# Designing a nanobody against an Oxyuridae phosphatidylethanolamine-binding protein

The target is phosphatidylethanolamine-binding protein from Oxyuridae.

Target sequence: MSVAASFEIHRITPEIVPIAPIKLLTVTFDNNVQVFRGNLLSPAVVKNKPTVTWDIDYDSYYTLIMIDPDVPSKANPEFRETLHWLVINIPIDEVSKGDLIADFLPSNPSPKTGLHRYVFLLYKQKRKLSNIQPISFEERKCWHAARFAGQNGLGNPIAGNFYQVLL

Starting nanobody, numbered sequentially along the chain: QVQLQESGGGLVQAGGSLRLSCAVSGITVSSYQMYWYRQAPGKQRELVAIISRNGLIYYADSAKGRFTISRDNTKNTVYLQMDNLKPEDTAVYYCNALDPADEYWGQGTQVTVSS

Predicted complex (target, then binder):
């Protein structure tokens, strides 16, 4: 099954991400734990920043976004979305060389809020982005990946993945 | 050849019980994240339950307290015990096996709950 079909079955598309990515984004946490289209992981497994890679075009910059749309919960997502990671102007697939707008925020859902989806989205930029300031912790709430992409001309995500955590 | 074969569906009155089975060949169920999904006529397929490779379990809100997912590694089979069934549980139920490289689906089993 394609990553796009997985986004649809898990209702990430069209509700959160209007057009699903076609390619699978490679996301690997400590101890070689891979993310694969909605697998259920524990908070301990996903506490540290993952390694993220993808198929690149030379001479292109990329934007990586990670969100939790299920805030405070999937059943009652009143504060959708929380921004967990945002890096722009990534050369090739070297995330550490991009411009850090919001550093990786580990999964820390409140107890008894149920299942949370943690969604990674990769965009190919048309040009280098400028005048985007780092985002404070308070600004991460009620954040909208689709709005950010539209405001910056990013188009649709070209790759994506997600995992789920139950707390 | 990998095959996932669901069974145990049928017609049951509201308040009744059914046990669905997903018999698996060609792969080892304990090496895969196993899912139950369902699809009612005219609706999108929805998640019902998950059992991870390491034994983590999730139930959708519609299933909590009524459904139990389990795995029997000696029979290479995943189960969904469904108790206190309601007409809104009427759907085709699908078994799904997922790992980093591969994904497999069964053909589904019909569950019909009459009032």
């Amino acid at each position: 099954m394609s990553v796009a079909a997985s986004f649809e079955i898990h209702r990430i598309t069209p509700e959160i991400v209007p057009i699903a990515p076609i390619k699978l984004l490679t996301v690997t946490f400590d101890n070689n734990v891979q993310v694969f289209r909605g697998n259920l992981l524990s908070p301990a497994v996903v506490k540290n920043k993952p390694t993220v890679t993808w198929d690149i075009d030379y001479d292109s910059y990329y934007t990586l976004i990670m969100i939790d749309p299920d805030v405070p919960s999937k059943a009652n997502p009143e504060f959708r979305e929380t921004l967990h990671w945002l890096v722009i102007n990534i050369p090739i697939d070297e995330v550490s060389k991009g411009d850090l707008i919001a550093d990786f925020l580990p999964s820390n859902p409140s107890p008894k809020t149920g299942l949370h989806r943690y969604v990674f989205l990769l965009y190919k930029q048309k040009r280098k982005l400028s005048n985007i300031q780092p985002i404070s912790f308070e600004e991460r709430k009620c954040w909208h990946a689709a709005r950010f992409a539209g405001q910056n001309g990013l188009g649709n995500p070209i790759a994506g993945n997600f995992y789920q955590v139950l707390l | 050849q990998v095959q996932l074969q669901e069974s145990g569906g049928g017609l049951v009155q509201a308040g009744g019980s059914l046990r669905l089975s997903c018999a698996v060949s060609g792969i080892t169920v304990s090496s895969y994240q196993m899912y139950w999904y369902r699809q009612a006529p005219g609706k999108q397929r929805e998640l019902v339950a998950i059992i991870s490779r390491n034994g983590l379990i999730y139930y959708a809100d519609s299933a909590k307290g009524r459904f139990t997912i389990s795995r029997d590694n000696t029979k290479n089979t995943v189960y969904l015990q469904m108790d206190n069934l309601k007409p809104e549980d009427t759907a085709v139920y699908y078994c799904n096996a997922l790992d980093p490289a591969d994904e497999y689906w069964g053909q589904g089993t019909q569950v019909t709950v009459s009032s």

All structures and binding effects described here are computed predictions, and none has been measured.

## Tyr58→Phe

Tyr58→Phe probably impairs binding. In the parent, the best design so far, Tyr58 of CDR2 rests against the target's Leu115 and Leu166. Phenylalanine keeps the ring and lacks only the hydroxyl, yet the mutant cannot be placed reliably on the target. No hydrogen bond from that hydroxyl is evident, so the contacts do not explain the loss, but a ring alone seems insufficient. Tyr58 stays.

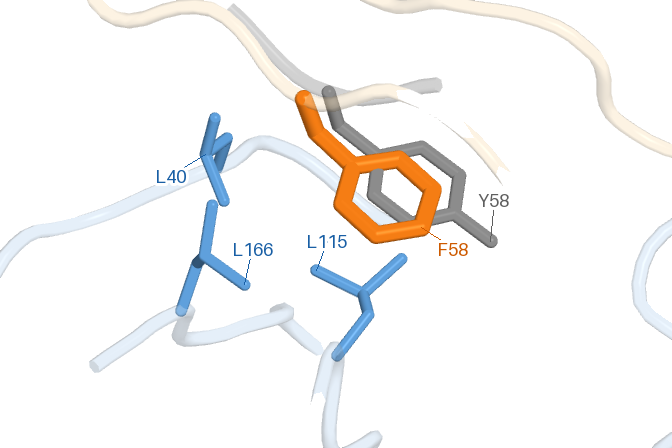
Tyr58→Phe beside the target's Leu40, Leu115 and Leu166, with the old side chain in gray, the new one in orange and target residues in blue. In every panel, a dashed line is a polar contact in that particular model; a bond that most other predictions lack is treated as absent in the text.

## Ser52→Trp

The Ser52→Trp mutant is predicted to have reduced affinity. Ser52, also in CDR2, only grazes the target's Leu40, and with tryptophan there no dependable binding arrangement emerges. A light contact need not mean there is space to fill, and the bulky indole may crowd the target or the nanobody's own neighboring residues. The parent is kept.

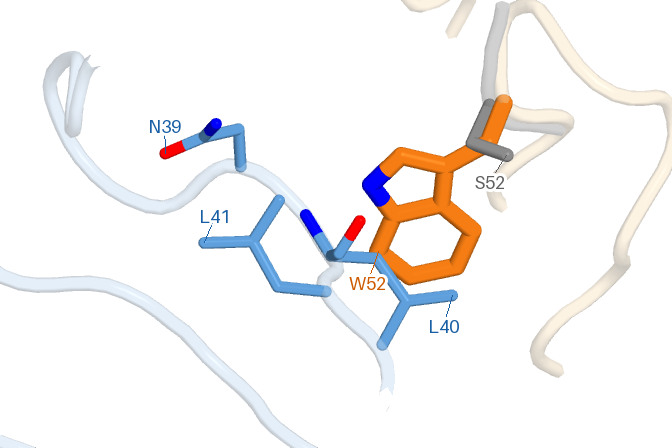
Ser52→Trp laid onto the parent's pose, with the target's Asn39, Leu40 and Leu41.

## Asp99→Gly/Pro100→Arg

After Asp99→Gly/Pro100→Arg, the binder is expected to show a large loss in affinity. In the parent's CDR3, the backbone of Asp99 hydrogen-bonds to the target's Arg37, while Pro100 lies against the target's Gln34 and Phe36. The mutant's position on the target is uncertain.

Adding a glycine and removing a proline can both loosen a loop, and the new arginine brings positive charge near the target's Arg37. This design cannot separate the two mutations, and neither is carried forward.

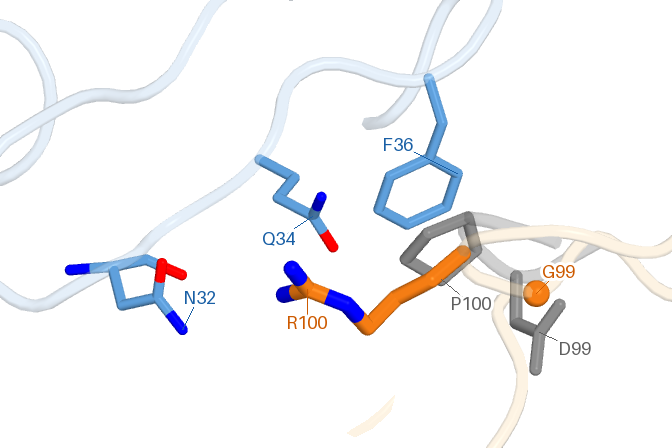
Asp99→Gly/Pro100→Arg laid onto the parent's pose, with the target's Asn32, Gln34 and Phe36.

## Leu98→Tyr

Upon Leu98→Tyr, the complex is predicted to form much less readily. Leu98 of CDR3 nestles against the target's Phe36 and Arg37. Tyrosine can in principle stack with either, but the model finds no convincing fit for the mutant. The longer, rigid side chain may be too much for a space that suits leucine, so Leu98 remains.

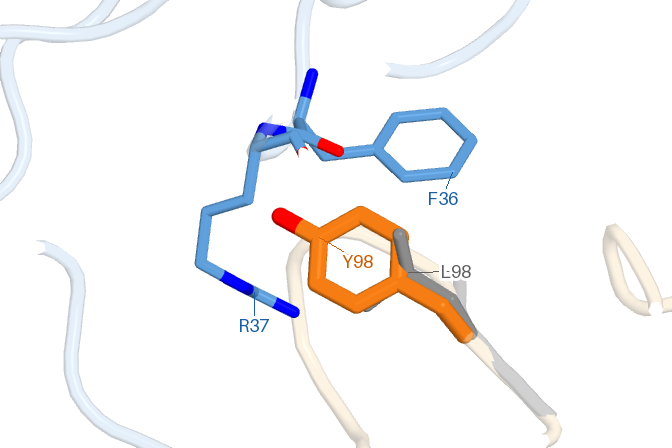
Leu98→Tyr laid onto the parent's pose, with the target's Phe36 and Arg37.

## Tyr58→Leu

Tyr58→Leu probably impairs binding severely. Leucine looks like a natural partner for the target's Leu115 and Leu166, but replacing the tyrosine that covers them leaves the complex poorly defined. Matching hydrophobic character appears not to be enough: a short, branched side chain lacks tyrosine's reach and flat face. The parent is unchanged.

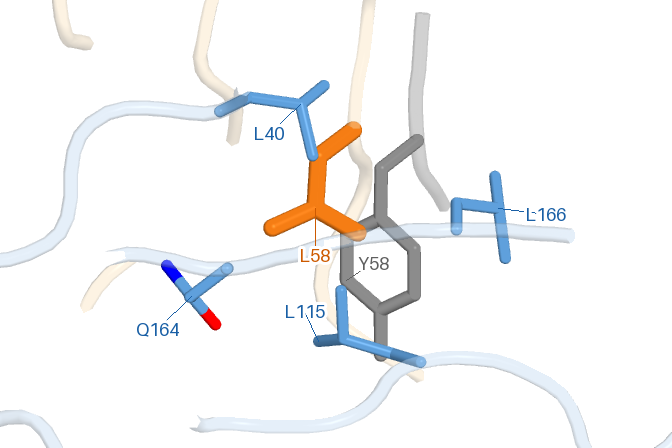
Tyr58→Leu with the target's Leu40, Leu115, Gln164 and Leu166.

## Ala101→Glu

The model classes Ala101→Glu as affinity-enhancing. Ala101 in CDR3 has no lasting contact with the target, and glutamate only brushes the target's Arg37. Elsewhere, the nanobody's framework Arg45 comes to rest on the target's Ile9.

A negative charge near Arg37 could help through electrostatic attraction even without a salt bridge, although so faint a contact makes this tentative. The design becomes the new parent.

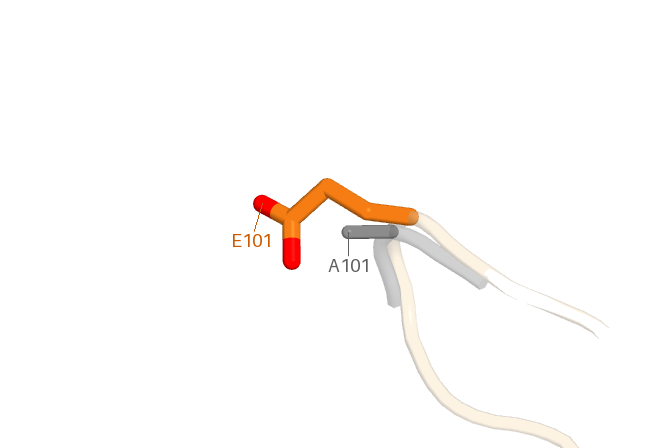
Ala101→Glu, with no target residue close enough to be drawn.

## Arg53→Val/Glu103→Asp

With Arg53→Val/Glu103→Asp, the binder is expected to gain affinity over the parent. Arg53 in CDR2 leans on the target's Phe36, whereas valine makes no persistent contact. In CDR3, Asp103 does what Glu103 did, touching the target's Met1 and hydrogen-bonding to its backbone.

The contacts therefore do not account for the gain. Removing a positive charge may suit a surface that carries Arg37, or the shorter acid may be easier to hold in place, but neither mutation can be credited alone. Both join Glu101 in the new parent.

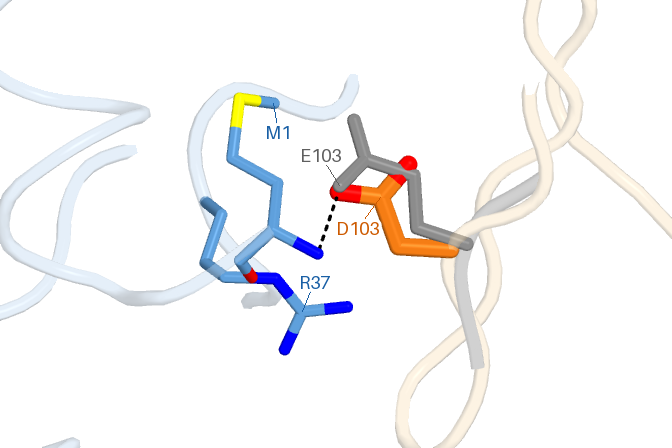
Glu103→Asp with the target's Met1 and Arg37.

## Tyr35→Pro/Tyr58→Asp

With Tyr35→Pro/Tyr58→Asp, the modelled complex forms far less readily. The parent's Tyr35, in CDR1, hydrogen-bonds to the backbone of the target's Gly38, and Tyr58 covers the target's Leu115 and Leu166. The mutant has no trustworthy docked position.

Proline cannot supply that hydrogen bond and may distort the strand it sits in, while aspartate puts a small, charged group against a greasy patch. Either could be responsible, and both are discarded.

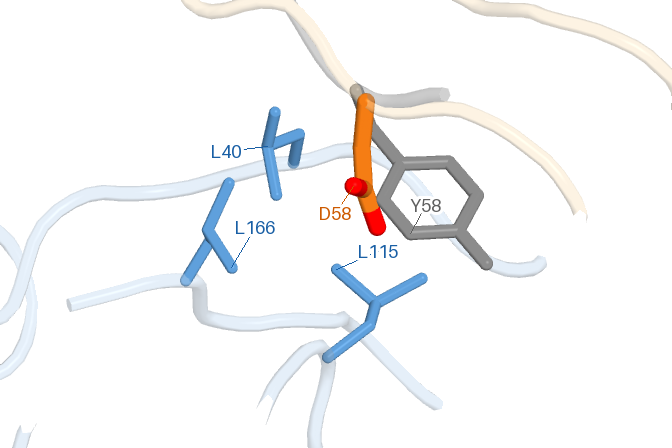
Tyr58→Asp with the target's Leu40, Leu115 and Leu166.

## Gly55→Arg

Gly55→Arg probably makes little difference to binding. Neither glycine nor arginine at this CDR2 position keeps any steady contact with the target. The new side chain presumably faces solvent, where its size and charge matter little. The parent keeps Gly55.

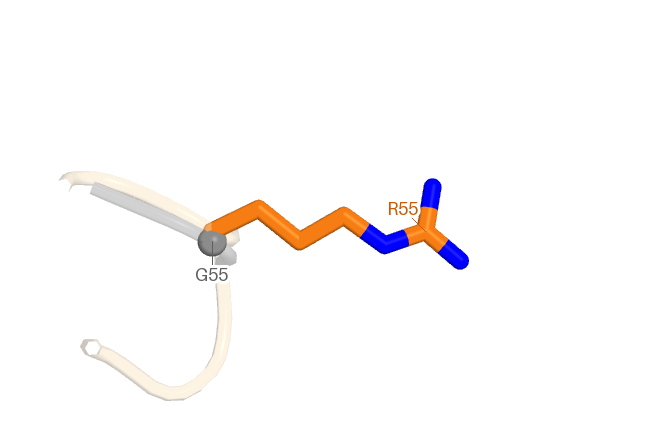
Gly55→Arg, with no target residue near enough to show.

## Tyr58→Trp

Tyr58→Trp is predicted to be roughly affinity-neutral. Tryptophan lies against the target's Leu115 and Leu166 just as tyrosine does, while the hydrogen bond from the nanobody's Asp103 to the backbone of the target's Met1 disappears.

Tryptophan and tyrosine both combine a broad aromatic face with a polar group, and both reach farther than phenylalanine. Either feature may explain why this replacement is tolerated. With no clear gain, Tyr58 is retained.

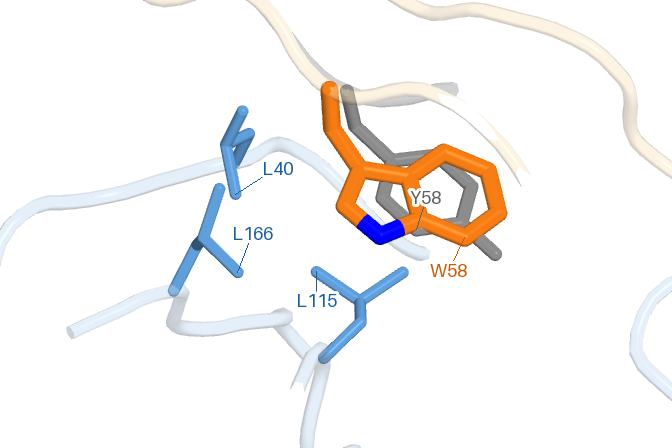
Tyr58→Trp with the target's Leu40, Leu115 and Leu166.

## Tyr58→Glu

After Tyr58→Glu, predicted affinity falls far below the parent's. The tyrosine's contact with the target's Leu115 and Leu166 gives way to a complex that cannot be modelled with confidence. Glutamate offers polarity without a ring, and burying its charge against leucines would mean shedding water with no compensating partner. The mutation is dropped.

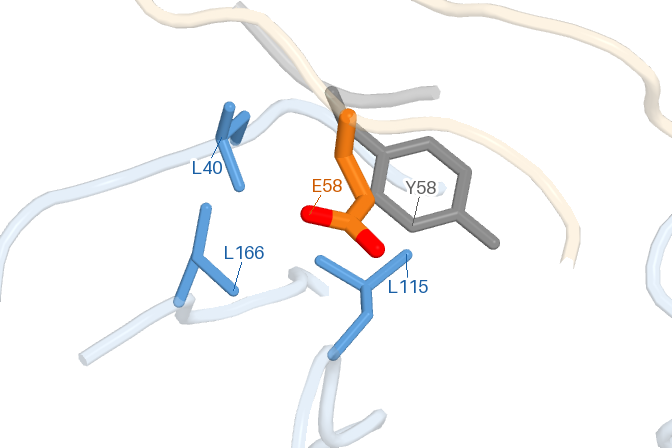
Tyr58→Glu with the target's Leu40, Leu115 and Leu166.

## Tyr58→Met

Upon Tyr58→Met, the complex is expected to form much less readily. Methionine still touches the target's Leu115 and Leu166, so the identity of its partners does not explain the drop. A thin, flexible chain plausibly covers them less fully than a rigid ring and gives up more freedom on binding. Reaching the same residues is no guarantee of an equally good fit, and Tyr58 stays.

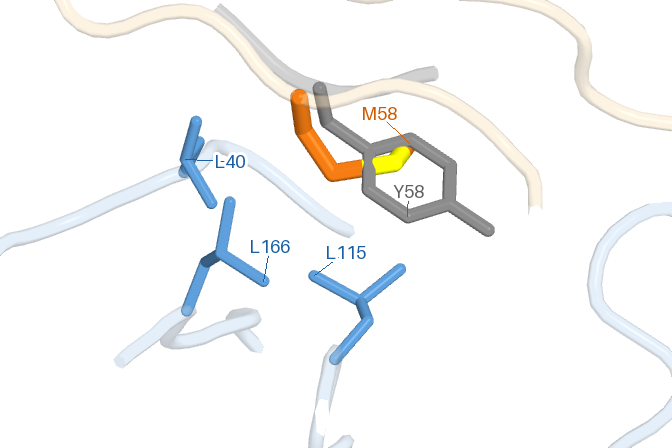
Tyr58→Met with the target's Leu40, Leu115 and Leu166.

## Leu56→Phe/Leu98→Ser

Leu56→Phe/Leu98→Ser probably weakens binding. In CDR2, Leu56 spans the target's Leu40, Leu41 and Ser42, whereas phenylalanine misses Leu41. In CDR3, Ser98 still touches the target's Phe36 but exchanges leucine's packing against Arg37 for a hydrogen bond to it.

Elsewhere, the nanobody's Tyr35 loses its bond to the backbone of the target's Gly38, and Tyr58 slips off the target's Leu166. This suggests a small shift of the whole binder that the new hydrogen bond does not repay. Which mutation causes it is unknown, and both leucines are kept.

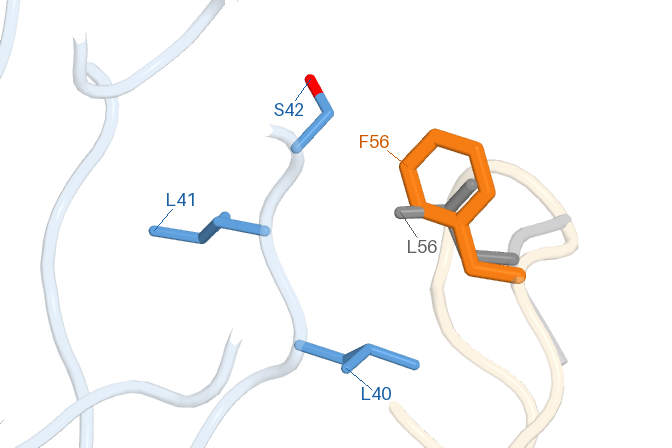
Leu56→Phe with the target's Leu40, Leu41 and Ser42.

## Gln33→Tyr/Asp99→Phe

The model classes Gln33→Tyr/Asp99→Phe as strongly affinity-reducing. Gln33 of CDR1 fits against the target's Asn39 and Leu40 and hydrogen-bonds to the Leu40 backbone, while Asp99 bonds through its own backbone to the target's Arg37. With aromatic rings at both positions, no reliable binding mode is found.

Tyrosine is unlikely to reproduce the geometry of glutamine's amide, and phenylalanine may crowd CDR3. Their effects cannot be told apart, and the parent stands.

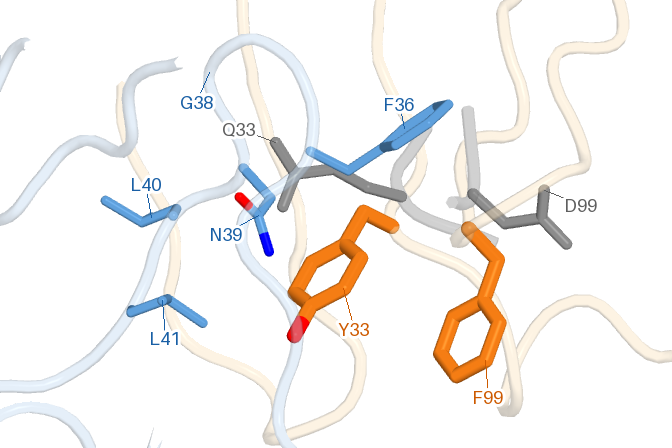
Gln33→Tyr/Asp99→Phe with the target's Phe36, Gly38, Asn39, Leu40 and Leu41.

## Asp99→Gly

After Asp99→Gly, the binder is predicted to show a gain in affinity. The hydrogen bond to the target's Arg37 survives, since it comes from the nanobody's backbone and needs no side chain. Other contacts fade: framework Tyr37 no longer bonds to the target's His10, Pro100 leaves the target's Gln34, and Asp103 loses its bond to the target's Met1 backbone.

Those losses do not explain an improvement, but glycine may let CDR3 settle around Arg37 with less strain. The result also points to Pro100→Arg, or the pairing, as the problem in Asp99→Gly/Pro100→Arg, although that design had a different parent. Gly99 is carried forward.

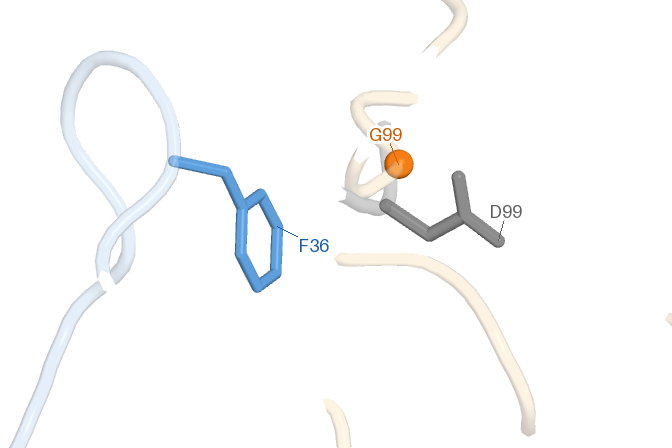
Asp99→Gly with the target's Phe36.

## Gly55→Arg

Upon Gly55→Arg in the parent that now carries Gly99, the complex is predicted to form about as readily. As before, neither residue engages the target in any sustained way, so the change in CDR3 seems to have given this position no new role. Gly55 is kept.

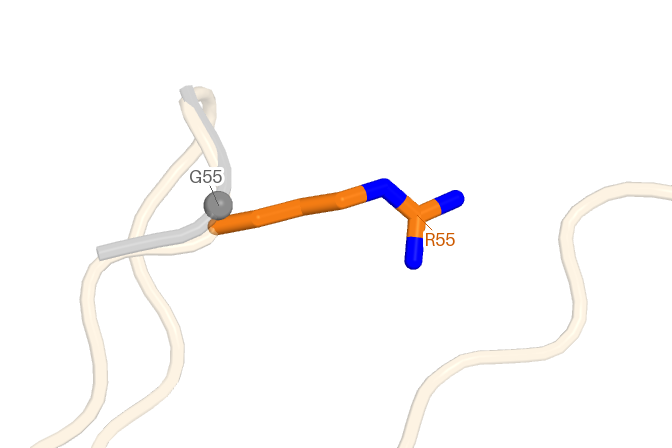
Gly55→Arg in the Gly99 parent, with no target residue close enough to be drawn.

## What the target wants from a binder

The best design overall carries Arg53→Val/Asp99→Gly/Ala101→Glu/Glu103→Asp. It is predicted to bind far better than the starting nanobody, with moderate confidence in the modelled interface.

Final sequence: QVQLQESGGGLVQAGGSLRLSCAVSGITVSSYQMYWYRQAPGKQRELVAIISVNGLIYYADSAKGRFTISRDNTKNTVYLQMDNLKPEDTAVYYCNALGPEDDYWGQGTQVTVSS

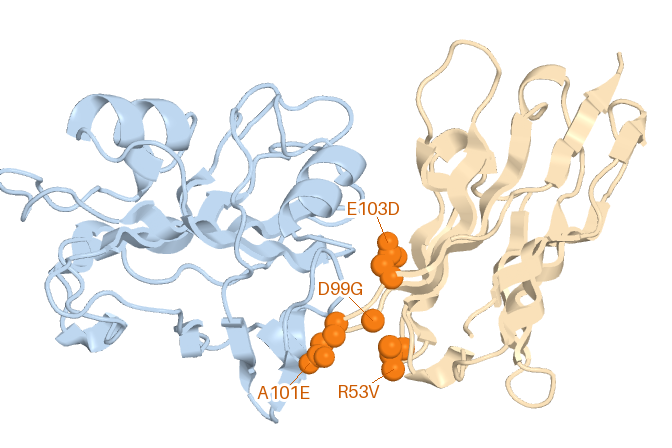
The final complex, with the target in pale blue, the nanobody in pale orange and the side chains that differ from the start as orange spheres.

The modelled interface centers on the target loop from Phe36 to Ser42. The nanobody's Leu98 and Pro100 lie against Phe36, and the backbones of Gly99, Pro100 and Asp102 hydrogen-bond to Arg37. From CDR1, Gln33 bonds to the target backbone at Gly38 and Leu40, and Tyr35 bonds to it at Gly38. From CDR2, Leu56 covers Leu40 through Ser42, and Tyr58 covers Leu115 and Leu166. Toward the target's N-terminus, the nanobody's Gln44 and Arg45 engage Arg11, Tyr35 touches His10 and Asp103 touches Met1.

The predictions favor a large aromatic residue with a polar group at binder position 58, either tyrosine or tryptophan. In CDR3 they favor leucine at 98, glycine at 99 and glutamate at 101. They also support keeping Gln33, Tyr35, Leu56 and Pro100, though these are changed only in pairs, just as Val53 and Asp103 are supported only together. Position 55 accepts glycine or arginine about equally.

They disfavor phenylalanine and, more strongly, aliphatic or acidic side chains at 58, as well as bulky rings at 52 and 98. Overall, the predictions favor a binder that preserves its packing on the target's leucines and its hydrogen bonds to the target backbone, and that meets Arg37 with an uncrowded, acidic CDR3.